# A nanobody against a DUF1311 domain-containing protein

The target is a DUF1311 domain-containing protein from Campylobacterota.

Target sequence: MKKFLLLAIVSLAFADMKTSQIVAIDAIIQTYKSRLACLENNEANFCIDKFPLDQRSDTLAKTFAMSFPKAFYASKLQRDIKILEKQKLCFGRAVSEIEAKKCFNQF

Starting nanobody, numbered sequentially along the chain: QVQLQESGGGLVQAGGSLRLSCAASGITISGSLLAWYRQTPGKQRERIAIINSEELTGYVDSVKGRFTISRDDAKNTMYLQMNSLIPEDTAVYYCNLIKLGVIDYDEFWGRGTQVTVSS

Computed backbone of the complex, before any changes:
């Protein structure tokens, strides 16, 4: 009973961690999809400001957008969405912390 | 150790052609952003051509229609085909690789190759 309860607690903590990562990845994916749609009629800096993530990520995105044509930022967003979707699937399939840790660096 | 090695530079008559190559080692070019830059003495290095992993390309106006950037990911090499060369194309040409992550990037440069266009 004690050992079985401990395994259940560890499993719930691991499941909560996976769910938290998947939710965070989904939020980024939705932000990038919103930016991608915004780019059809707007400049990159406007779209980044309209659909922000965090200061570090947004600073990098603006630096890229200043250095390269808008179409290159759109292409980067499409590529990053594909990477993030694969990473989300990786977390969904992970059955241990060791497997989940691999998902951070696999892509 | 990441290395980018340019080749194919040299002396050419105006109106002639050259093909530059940039071979990468210690890193795969697959998924990267690749560019050619050139520099003349006393001026800033200028990006003249760029290609991404989906083969979207961009050029500065001074080389459009004359230069073509390409990549061969299987050979881990990018190219610059330079046609209809003029003396103003005389410069050191550098290859540039940007390995893009979702939240960061790493940038690498070649040593450069001299291109001299005589009139």

All structures and outcomes here are computed predictions, not measurements.

## Trial 1: N52Q

N52Q ranks far worse than the starting design, the first baseline. In the nanobody's CDR2, N52 lies against target F72 and hydrogen-bonds to target S75. Glutamine keeps the amide but adds a methylene, and no reliable binding mode emerges. The site probably needs the amide at asparagine's shorter reach.

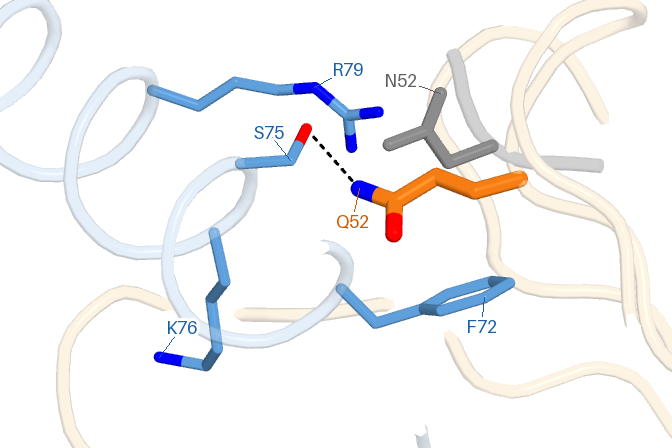
N52Q near target F72, S75, K76 and R79, with the old side chain gray, the new one orange and target residues blue. Each close-up shows one of several predicted models, with close polar atoms joined by dashes; the text follows the consensus of the predictions, so the two can differ.

## Trial 2: G31W+L100R

With G31W+L100R, predicted binding is far weaker. G31 in CDR1 only grazes target R79, while L100 in CDR3 rests on target F64. The variant cannot be placed with confidence. Tryptophan may crowd the first site, or arginine may bring unwelcome charge to the second.

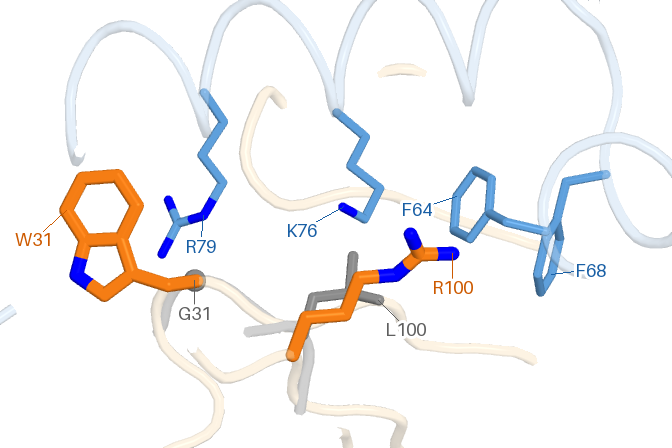
G31W+L100R laid onto the earlier pose, near target F64, F68, K76 and R79.

## Trial 3: L33F+E54T+L100G

L33F+E54T+L100G also ranks far worse. In the baseline, CDR1's L33 nestles among target F64, F68 and F72, and CDR2's E54 hydrogen-bonds to target S75. The replacements enlarge the first, shorten the second and strip away the L100 side chain. The pose becomes uncertain, and no single change can be blamed.

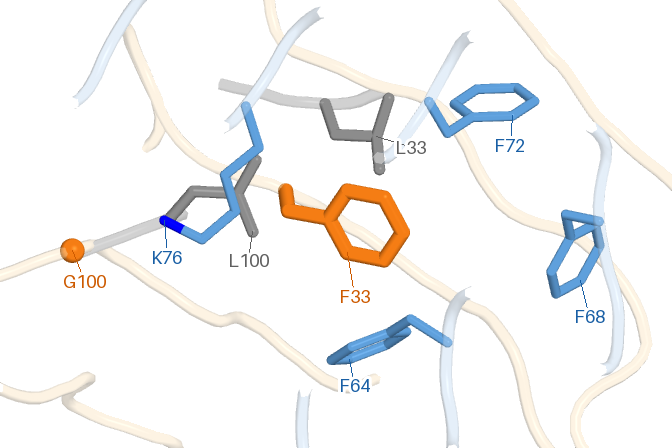
L33F and L100G beside target F64, F68, F72 and K76.

## Trial 4: G31Q+E54Y+L56N

The prediction for G31Q+E54Y+L56N is much weaker binding. Nanobody L56, in CDR2, covers target A71 and F72, a nonpolar surface that asparagine should suit poorly. However, the variant also gives position 31 a side chain and removes the E54 carboxylate, and it yields no dependable structure to separate these effects.

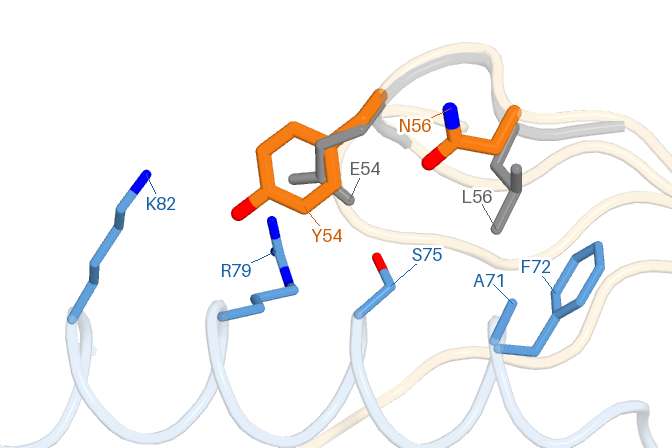
E54Y and L56N laid onto the earlier pose, near target A71, F72, S75 and R79.

## Trial 5: L33P+I50T

L33P+I50T ranks far below the baseline. Nanobody L33 and I50, the latter in CDR2, both press against target F68 and F72. No convincing complex forms, plausibly because smaller side chains cover these rings poorly, although proline could also distort the nanobody's backbone.

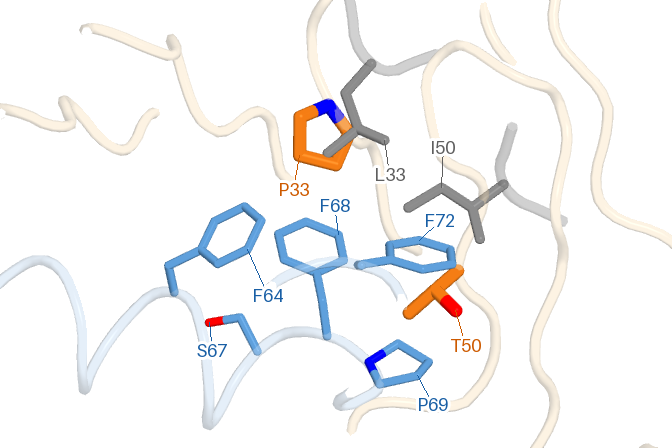
L33P+I50T with target F64, F68 and F72.

## Trial 6: Y105W

Y105W is predicted to bind more tightly and becomes the baseline. In CDR3, tyrosine merely brushes target L60, whereas tryptophan lies against target L60, T63 and F64. The larger ring appears to fill this mostly nonpolar patch.

The rest of the loop gains contacts too. The V102 backbone hydrogen-bonds to target Y32, I103 meets target S57, and D104 forms a salt bridge with target R56.

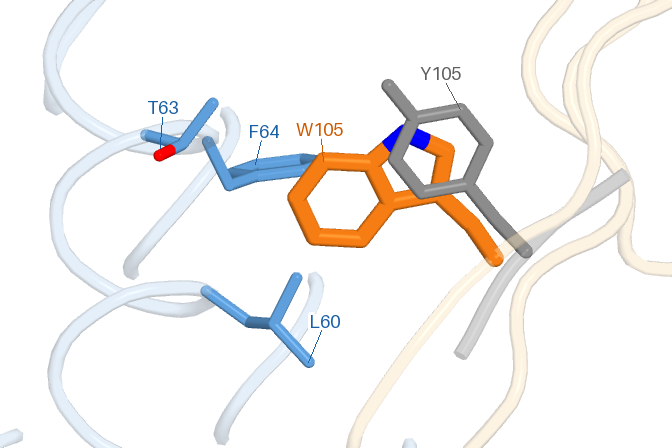
Y105W beside target L60, T63 and F64.

## Trial 7: L33F

On its own, L33F ranks worse. The ring keeps target F64 and F72 but exchanges F68 for K76. Nanobody L100 gains packing and a backbone hydrogen bond with target R79, while the D104 salt bridge disappears. Phenylalanine thus fits, but in this setting the rearrangement seems to cost more than it returns.

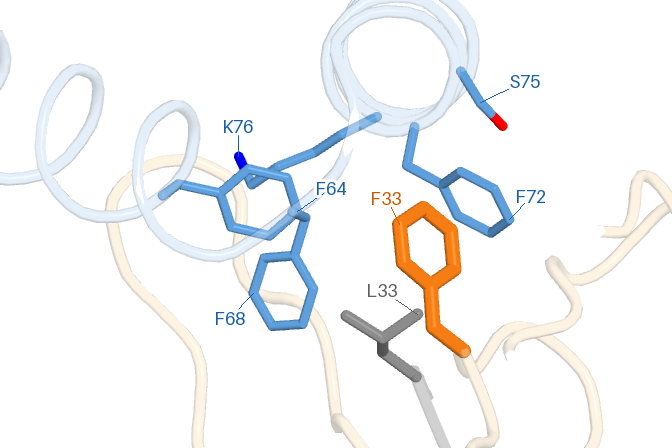
L33F among target F64, F68, F72, S75 and K76.

## Trial 8: I50T+N52Y+L56V

Modelled binding falls sharply with I50T+N52Y+L56V, and no trustworthy pose remains. All the original residues contact target F72. Threonine and valine offer it less hydrocarbon, and tyrosine puts a bulky ring where an amide bonded to target S75. Any of these could be responsible.

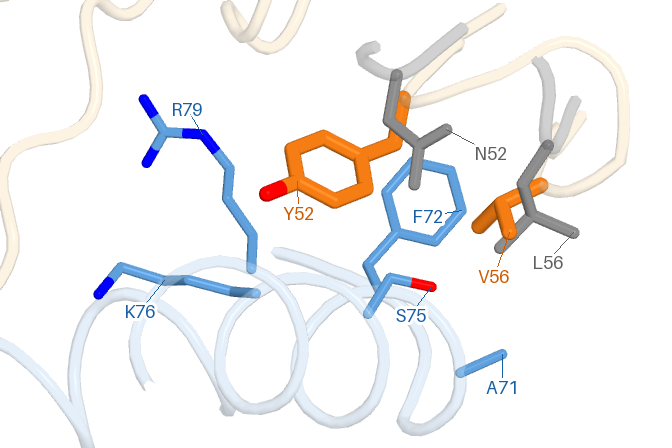
N52Y and L56V near target A71, F72 and S75.

## Trial 9: N52T+W105Y

N52T+W105Y ranks far worse and has no reliable pose. Restoring tyrosine gives up tryptophan's packing on target L60, T63 and F64, but the starting design docks with that same tyrosine. The only difference from the start is N52T, which points again to asparagine's fit against target F72 and S75.

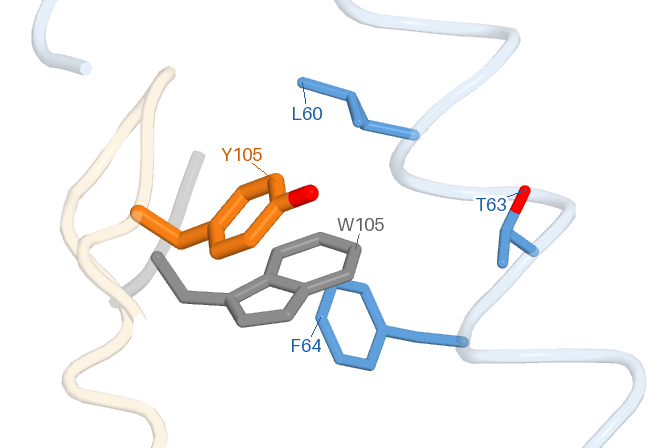
W105Y beside target L60, T63 and F64.

## Trial 10: S53R+E54T+T57S

S53R+E54T+T57S is predicted to bind much more weakly. In CDR2, S53 and T57 only skim target R79 and F72, respectively. The new arginine might repel target R79, and threonine may miss the bond that E54 makes to target S75. With the pose unresolved, both explanations are tentative.

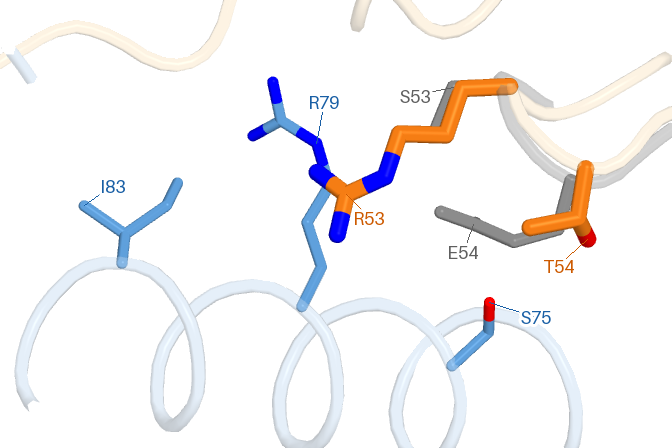
S53R and E54T laid onto the earlier pose, near target S75, R79 and I83.

## Trial 11: I103T+D104E

I103T+D104E ranks about level with the baseline and is not kept. Nanobody I103's packing on target S57 gives way to glancing contacts, and E104 does not reproduce the salt bridge to target R56. The V102 backbone also loses its bond to target Y32. These contacts appear dispensable here.

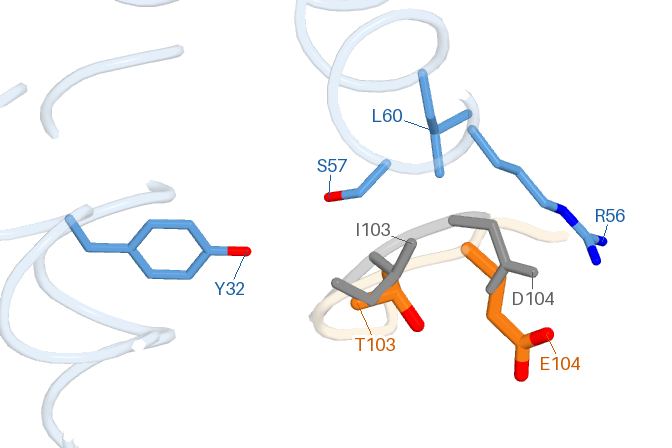
I103T+D104E near target Y32, R56, S57 and L60.

## Trial 12: I103V

I103V ranks worse. One carbon smaller, valine only brushes target Y32, R56, S57 and L60, and the D104 salt bridge is lost. Similar losses make little difference in trial 11, so the contacts alone do not explain this decline.

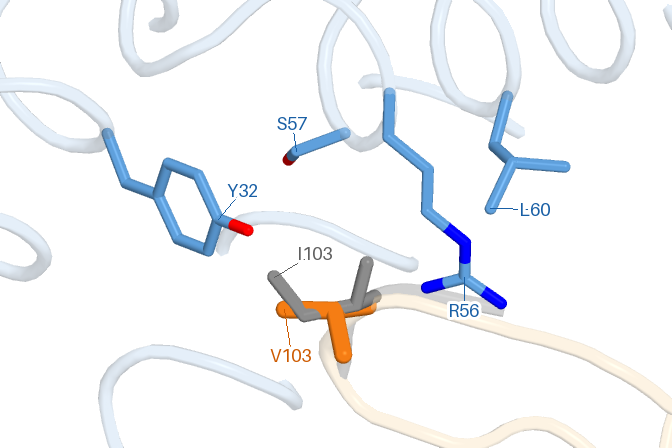
I103V near target Y32, R56, S57 and L60.

## Trial 13: L33I

L33I leaves predicted binding essentially unchanged, and the baseline keeps leucine. Isoleucine meets the same target rings, F64, F68 and F72, suggesting that either branching pattern serves. A G31 backbone hydrogen bond to target R79 and framework R47's packing on target F68 disappear at little apparent cost.

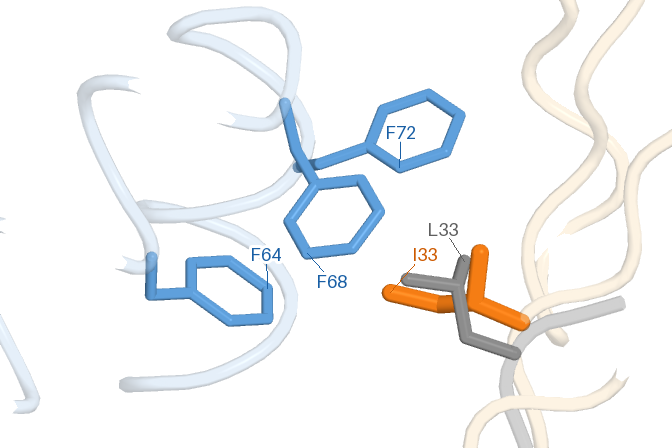
L33I among target F64, F68 and F72.

## Trial 14: L56M+V102L+W105L

L56M+V102L+W105L ranks far worse, with no credible docking. In the baseline, V102 fits against target Y32, D80 and L84 while its backbone bonds to target Y32 and K76. Leucine may overfill that site, and it covers less than tryptophan at 105. Methionine also changes the shape facing target A71 and F72. Keeping side chains hydrophobic is evidently not enough.

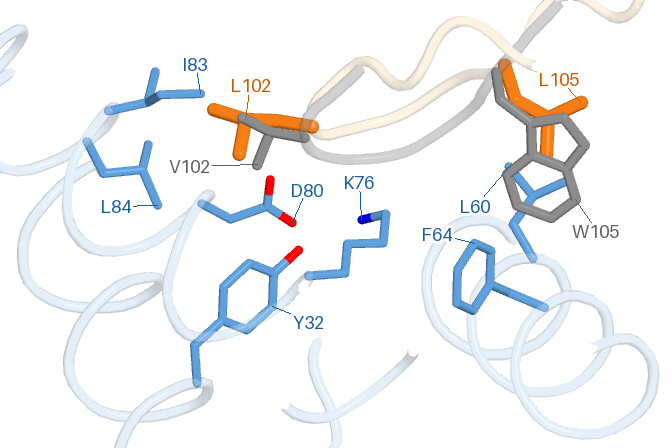
V102L and W105L laid onto the earlier pose, near target Y32, L60, F64, D80 and L84.

## Trial 15: L56I

Predicted binding weakens with L56I. Leucine rests on target A71 and F72, whereas isoleucine makes only light contact with target F72 and S75. Branching nearer the backbone probably shortens its reach, and a new L100 backbone bond to target R79 does not compensate.

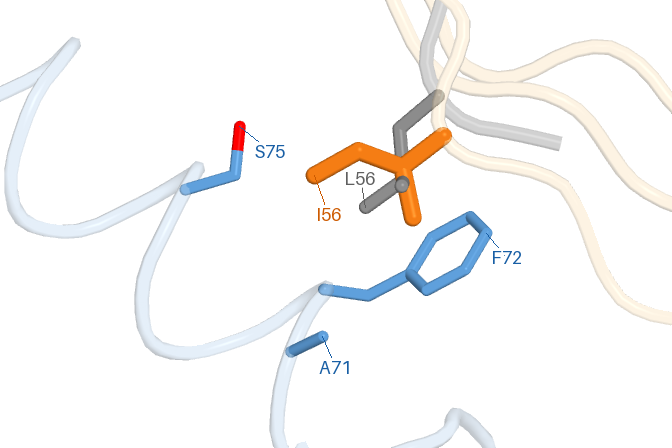
L56I beside target A71, F72 and S75.

## Trial 16: L56F+W105Y

L56F+W105Y ranks far better and becomes the baseline. The pose shifts, with F56 lying against target F68 and F72. Y105 now packs against target S57, L60, A61 and K76, hydrogen-bonding to K76 and, through its own backbone, to S57. Nanobody L33 trades target F72 for T63, I50 reaches target S67, and G31 loses its bond to target R79.

This sequence differs from the start only by L56F, so the advance over the start belongs to phenylalanine. Its ring plausibly suits the target's aromatic surface better than leucine does.

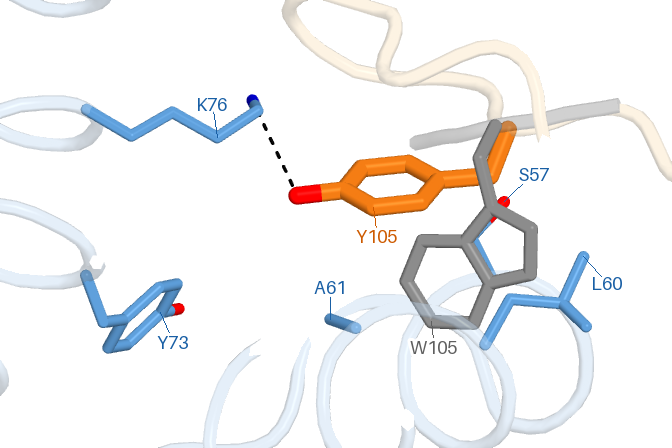
W105Y near target S57, L60, A61 and K76, with the old binder laid onto the new pose.

## Trial 17: L33F+I103L+Y105W

L33F+I103L+Y105W is predicted to bind more tightly still and is kept. The pose shifts again. F33 meets target F64, F72, S75 and K76, where leucine met T63, F64 and F68. L103 rests on target S57, where isoleucine lay against I28 and L84. W105 spans target L60, T63, F64 and F68, hydrogen-bonding to T63 and the L60 backbone, and G31 regains its bond to target R79.

The gain belongs to the combination. L33F alone ranks worse in trial 7, so it is either offset here or helped by its new surroundings.

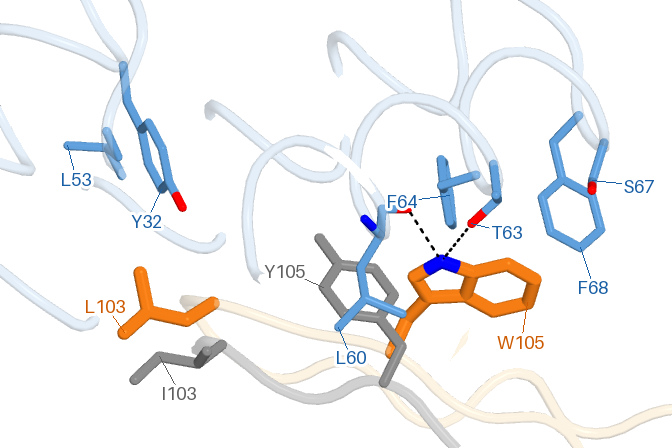
Y105W and I103L near target S57, L60, T63, F64 and F68, with the old binder laid onto the new pose.

## What the target favors

The best design comes from trial 17 and carries L33F+L56F+I103L+Y105W. It ranks far better than the start and has a confidently predicted interface.

Final sequence: QVQLQESGGGLVQAGGSLRLSCAASGITISGSFLAWYRQTPGKQRERIAIINSEEFTGYVDSVKGRFTISRDDAKNTMYLQMNSLIPEDTAVYYCNLIKLGVLDWDEFWGRGTQVTVSS

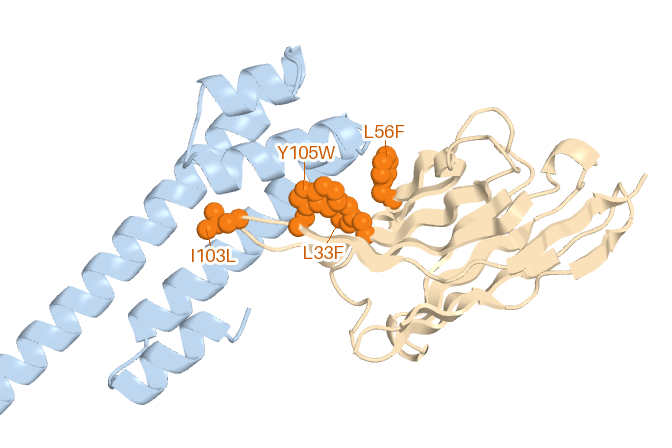
The whole final complex, with the target pale blue, the binder pale orange and side chains that differ from the start as orange spheres.

The predictions favor nonpolar cover for the target's aromatic patch of F64, F68 and F72, supplied by nanobody F33, I50, F56, I98, L100 and W105. Phenylalanine is preferred at nanobody position 56. At 105, tryptophan suits the surface around target L60 and T63, although tyrosine serves well alongside F56 in a shifted pose. Position 33 accepts leucine or isoleucine, while phenylalanine appears in an improved design only with other changes.

Polar contacts border this patch. The predictions favor asparagine at nanobody position 52, facing target F72 and S75. Framework R47 bonds to the backbone of target S67, and the backbones of nanobody G31, L100, G101 and V102 engage target R79, K76 and Y32. The salt bridge to target R56 appears optional.

The replacements to avoid, on these predictions, are glutamine or threonine at nanobody position 52, isoleucine at 56 and valine at 103. Changes to nanobody G31, I50, E54, L100 and V102 occur only in combinations that rank far worse, so keeping those residues is prudent, though their individual importance is untested.